Mutational analysis of a nanobody against Campylobacter curvus ribonuclease H

The target is ribonuclease H from Campylobacter curvus: MKTVTLFSDGSCLNNPGAGGWAYILEFNGAVKKDSGGAAMTTNNQMELTAVIEGLKALKEPCEVRLFTDSSYVANAVNSWLDGWVKKNFIGSDKKPVKNIELWQEYLRVSRPHKVTASWIKAHNGHPQNEECDTMAREKATKFQNEADI

The starting nanobody, numbered sequentially along its chain, is: EVQLVESGGRLVRTGGSLRLSCAASGFTVSTYNMGWFRQAPGKEREVVAAISSDDGSTWHADFVKGRFTISRDNAKNTVYLQMNSLKPEDTAVYYCAAMKLISRNGWKEYWGQGTQVTVSS

All structures and binding outcomes here are computed predictions, and none has been checked by experiment.

The first variant is N33R+T58Q+W107F. In the starting binder, Asn33 of CDR1 hydrogen-bonds to the target's Gln45 and Met40 backbone, Thr58 of CDR2 grazes target Pro16, and Trp107 of CDR3 lies against target Ala38, Ala39 and Met40. The combination is predicted to weaken binding greatly. No reliable bound arrangement emerges, so contacts cannot explain the loss, although arginine may be too long for the polar site that asparagine occupies.

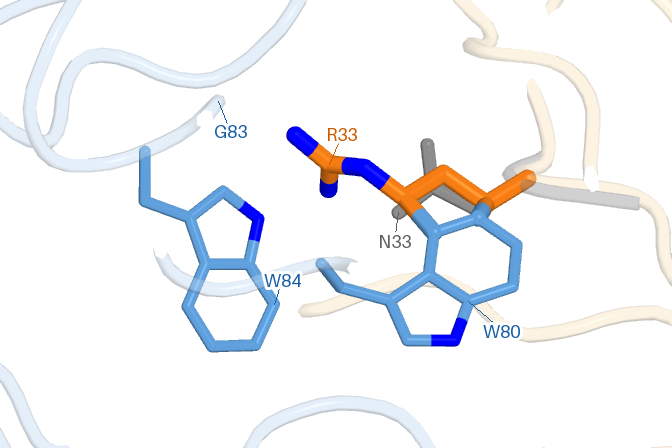
N33R near target Trp80, Gly83 and Trp84, with the old binder superposed on the new pose (old side chain gray, new one orange, target residues blue). Dashes in these pictures mark polar contacts in a single prediction; the discussion ignores those that don't recur across predictions.

In D54Q+W59S+R104Q, two mutations fall in CDR2, where Asp54 hydrogen-bonds to target Thr42 and Asn99, and Trp59 to target Asn14. The third replaces Arg104 of CDR3, which pairs with target Glu105 but sits near the like-charged Arg108. Modelled engagement of the target wanes. Gln54 keeps the Thr42 bond but not the one to Asn99, Ser59 bonds to the target's Pro16 backbone, and Gln104 to its Glu53. Losing the acid at 54 or the broad ring at 59 may outweigh these new contacts.

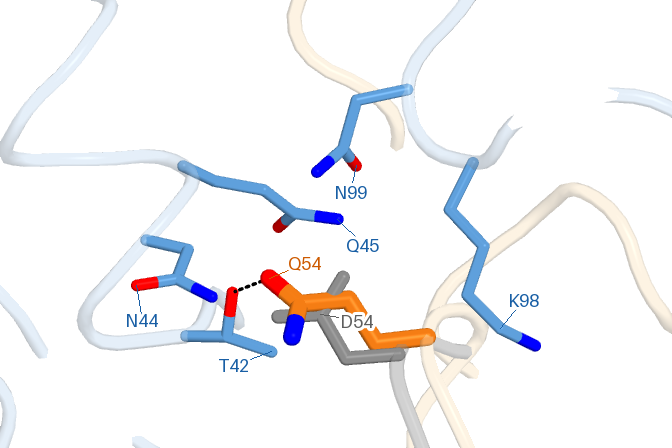
D54Q beside target Thr42, Asn44, Lys98 and Asn99.

W59Q+K100R changes Trp59, which rests on target Asn14, and Lys100 of CDR3, which packs and forms a salt bridge with target Glu101. The change decreases the binder's predicted affinity. Gln59 still touches Asn14 but without a hydrogen bond, and Arg100 keeps the salt bridge without the packing. Each replacement seems to do only part of its predecessor's work, and gains elsewhere do not compensate.

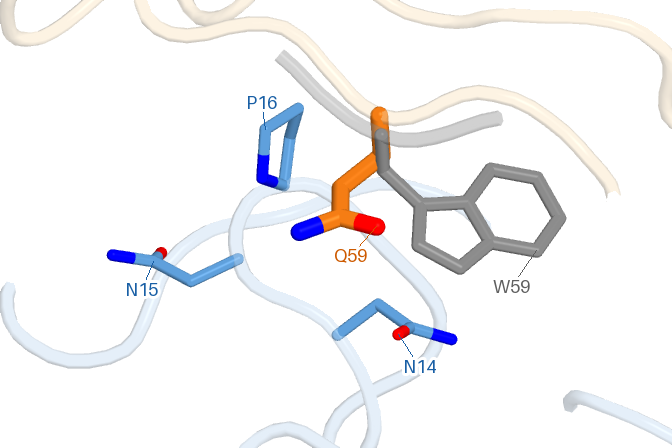
W59Q beside target Asn14, Asn15 and Pro16.

D54T+T58Y+W59V alters three CDR2 residues: Asp54, bonded to target Thr42 and Asn99, and Thr58 and Trp59, which face target Pro16 and Asn14. Computed binding worsens sharply. The binder cannot be placed with confidence, leaving the cause uncertain, but two hydrogen-bonding side chains give way at once to short, branched ones that may not reach their partners.

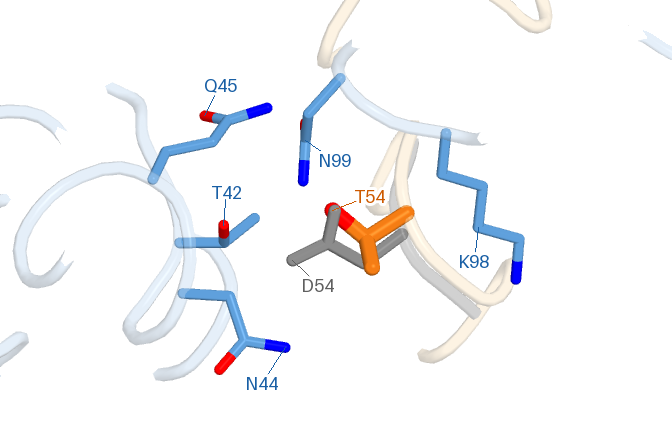
D54T with target Thr42, Asn44 and Asn99.

S52V+I102N replaces Ser52 of CDR2, which contacts target Pro16, and Ile102 of CDR3, which leans on target Glu101. Adding the pair is expected to make little difference to binding, and the starting design remains the baseline. Val52 touches both Pro16 and Thr42 of the target, while Asn102 finds no lasting partner. The binder shifts, losing hydrogen bonds to target Gln45 and Thr42 but gaining framework contacts with target Ala147 and Asp148. These changes may roughly cancel.

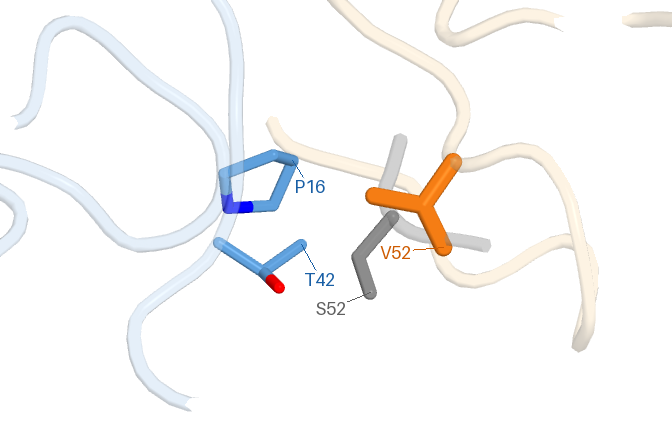
S52V beside target Pro16 and Thr42.

S52T+S53N+R104H alters Ser52, against target Pro16, its neighbour Ser53, bonded to target Gln45, and Arg104, paired with target Glu105. The mutations weaken predicted binding. Thr52 and Asn53 preserve the old contacts, but His104 only brushes target Lys56 and Arg108. The pose moves, and binder Asp54 loses its bonds to both Thr42 and Asn99, which together with the missing salt bridge plausibly accounts for the decline.

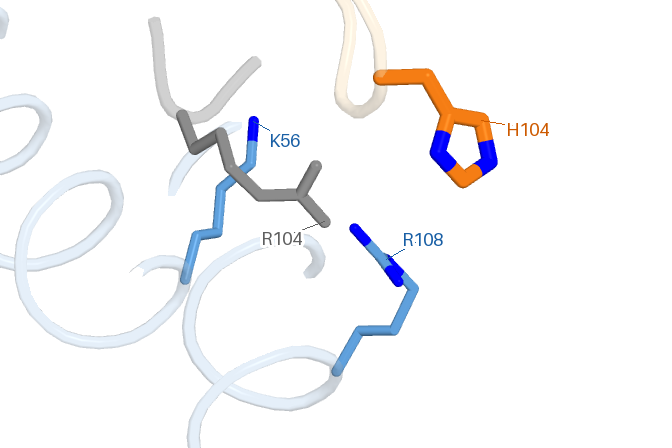
R104H near target Lys56 and Arg108, with the old binder superposed on the new pose.

M99Q+L101F+W107F changes three hydrophobic residues of CDR3. Met99 rests on target Met40, Leu101 on target Thr49, and Trp107 on the stretch from Ala38 to Met40. Predicted engagement by this variant falls steeply. Gln99 still meets Met40 and Phe101 spreads over target Ala38, Met46 and Thr49, while Phe107 makes no stable contact. A polar amide may suit the methionine surface poorly, or the ring at 101 may crowd the loop, but these effects cannot be separated.

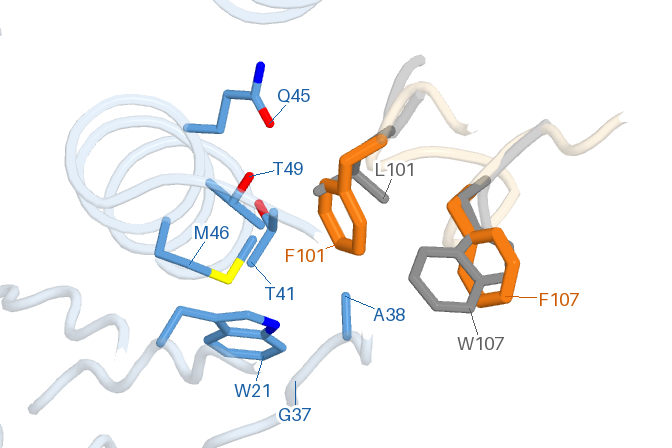
L101F+W107F with target Trp21, Ala38, Met46 and Thr49.

S52E+S53R+M99P replaces binder residues that touch target Pro16, Gln45 and Met40, respectively. The change greatly decreases computed affinity, and no dependable complex is obtained. Two long, charged side chains may not fit where serines sat, and proline could distort the base of CDR3, though there are no contacts to confirm either idea.

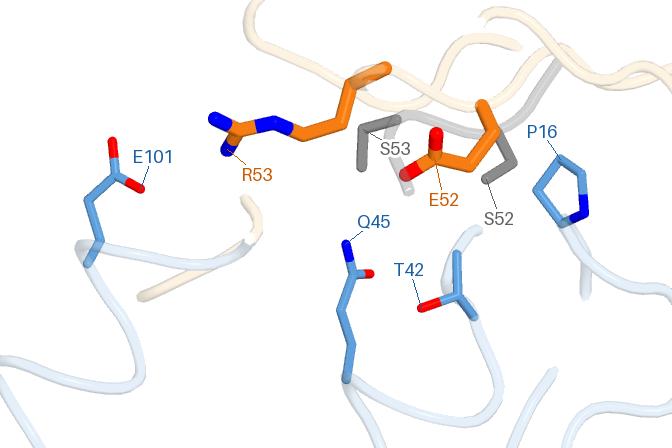
S52E+S53R with target Pro16, Thr42, Gln45 and Glu101.

M99L+W107R again alters Met99, on target Met40, and Trp107, across target Ala38 to Met40. Modelled binding improves, and this variant becomes the baseline. Leu99 retains Met40 and adds target Ile149, whereas Arg107 only skims target Ala39 and Ile149. Binder Phe37 also reaches Ile149, and Arg104 settles against target Trp21. The tryptophan at 107 is thus dispensable here, and the gain may come from wider nonpolar packing at the target's C-terminus, although neither mutation can be credited alone.

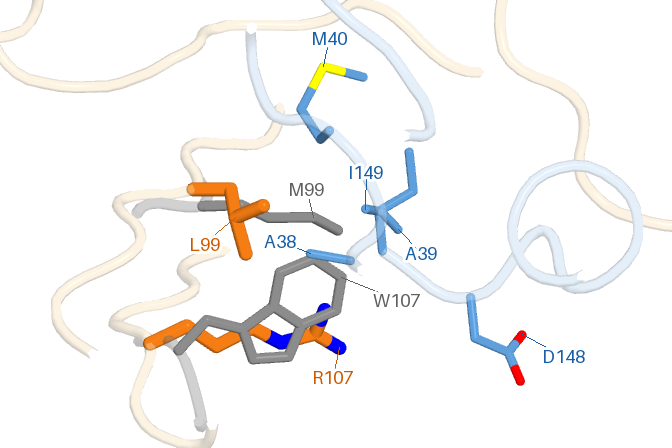
M99L+W107R with target Ala38, Ala39, Met40 and Ile149.

D54E+S103G+E109Q lengthens the acid bonded to target Thr42 and Asn99. It also changes CDR3 residues Ser103, in light contact with target Leu102, and Glu109, against target Ile149. Adding these mutations is expected to tighten binding, and all three enter the baseline. Glu54 packs and hydrogen-bonds with target Thr42, Asn44 and Asn99, while Gly103 makes only glancing contacts and Gln109 stays on Ile149. The extra methylene probably brings the carboxylate within reach of all three donors, though the other mutations may contribute.

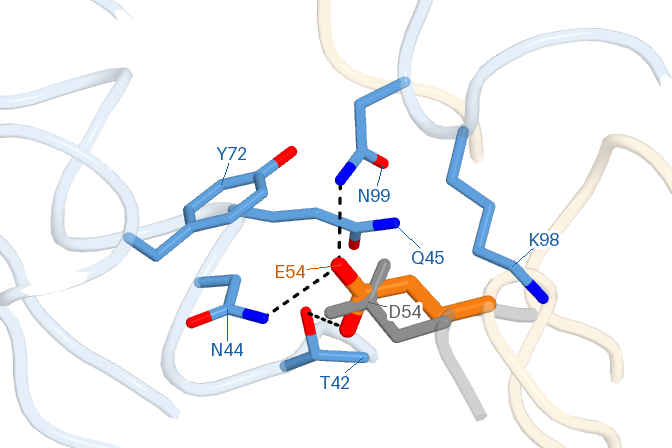
D54E with target Thr42, Asn44, Lys98 and Asn99.

I51F enlarges a CDR2 residue that scarcely contacts target Pro16. It weakens binding in the prediction. Phe51 is no more involved with the target, but despite some gains elsewhere, binder Glu54 loses its bond to Asn44 and Leu99 its packing on Met40. Because this position usually faces the nanobody core, the larger ring may act indirectly by displacing interface residues.

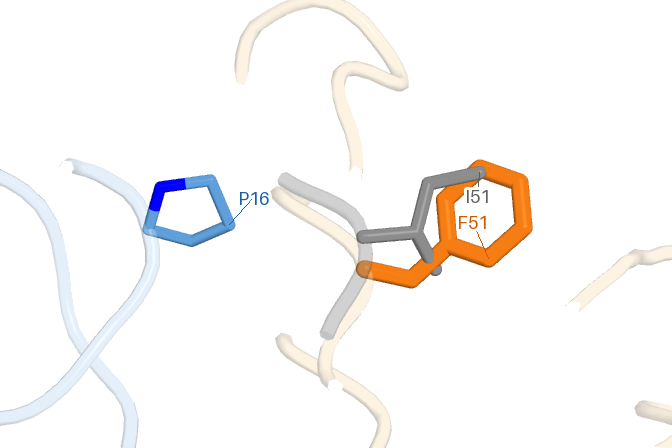
I51F near target Pro16.

K108P removes a CDR3 lysine that forms a salt bridge with target Glu101. Computed engagement intensifies slightly, and the mutation joins the baseline. Pro108 lies just at the edge of target Ala39 and Met40. Binder Arg45, Glu54 and Leu99 gain packing on target Asp148, Lys98 and Ala39, respectively, while binder Phe37 and Ala50 lose contacts. Proline may stiffen the loop in a useful shape, narrowly repaying the lost salt bridge.

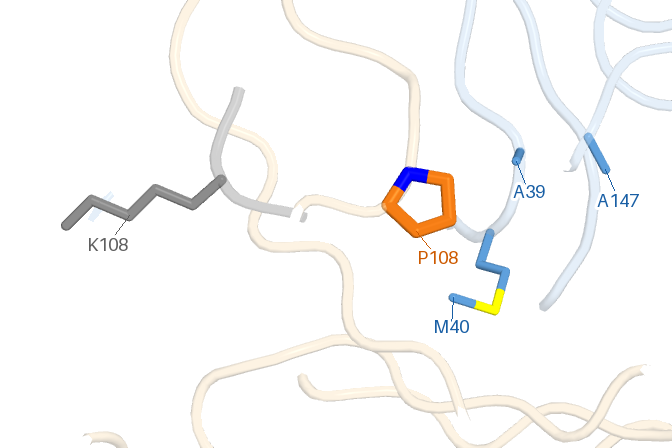
K108P near target Ala39, Met40 and Ala147, with the old binder superposed on the new pose.

S53H replaces the CDR2 serine that hydrogen-bonds to target Gln45. The change lowers the binder's predicted affinity. His53 turns instead to target Lys98 and the Asn99 backbone, and binder Glu54 no longer packs on Lys98. The ring appears to give up the Gln45 bond while competing with its neighbour for the same surface.

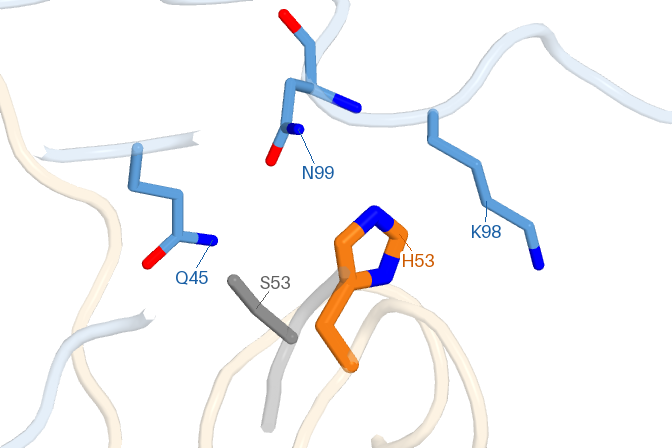
S53H with target Gln45, Lys98 and Asn99.

N105D places a charge at a CDR3 position with no persistent target contact. Modelled binding holds about level, and the mutation is not carried forward. Asp105 bonds to the target's Gly37 backbone and touches its Phe143, but the packing gained with K108P at binder positions 45, 54 and 99 disappears, suggesting an even exchange.

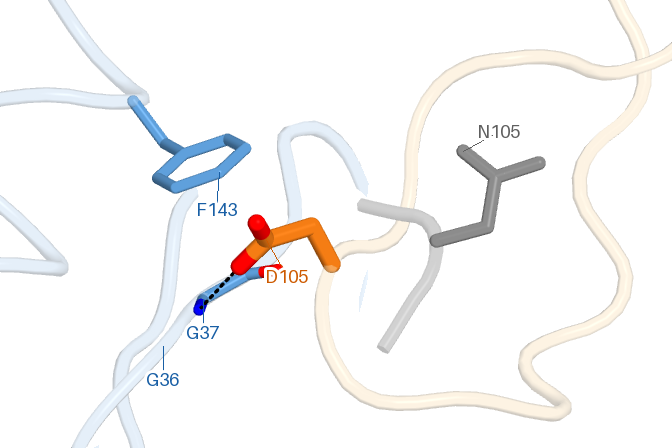
N105D beside target Gly36, Gly37 and Phe143.

The best design overall carries D54E+M99L+S103G+W107R+K108P+E109Q. It has a confidently modelled interface and is predicted to bind far better than the start. Its sequence is: EVQLVESGGRLVRTGGSLRLSCAASGFTVSTYNMGWFRQAPGKEREVVAAISSEDGSTWHADFVKGRFTISRDNAKNTVYLQMNSLKPEDTAVYYCAALKLIGRNGRPQYWGQGTQVTVSS

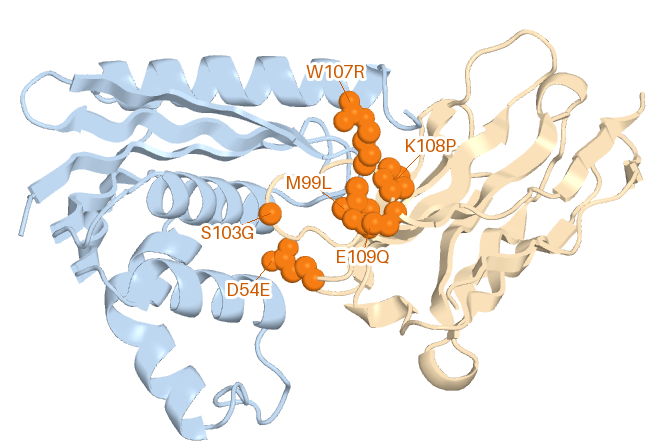
The final complex, with the target pale blue, the binder pale orange and side chains that differ from the start as orange spheres.

The predictions favor a binder that surrounds target Met40 with nonpolar side chains, here Phe37 and Leu99, and satisfies the polar groups nearby. Asn33 and a small Ser53 hydrogen-bond to target Gln45, and a long acid at 54 reaches target Thr42, Asn44 and Asn99. On the flanks, Trp59 covers target Asn14 and Pro16, and Lys100 pairs with target Glu101. Arginine suits patches that mix aromatic and acidic residues: in the final complex, Arg104 meets target Trp21, Asp34 and Glu53, and Arg107 meets target Phe143 and Glu146. Proline at 108 offers a small further advantage.

The predictions disfavor bulky rings at binder positions 51 and 53. Every variant that replaces Asn33, Trp59 or Arg104, or puts glutamine or proline at 99, also fares worse, although these mutations are only seen alongside others. New contacts appear to help little when they come at the expense of those around target Met40 and the adjoining polar site.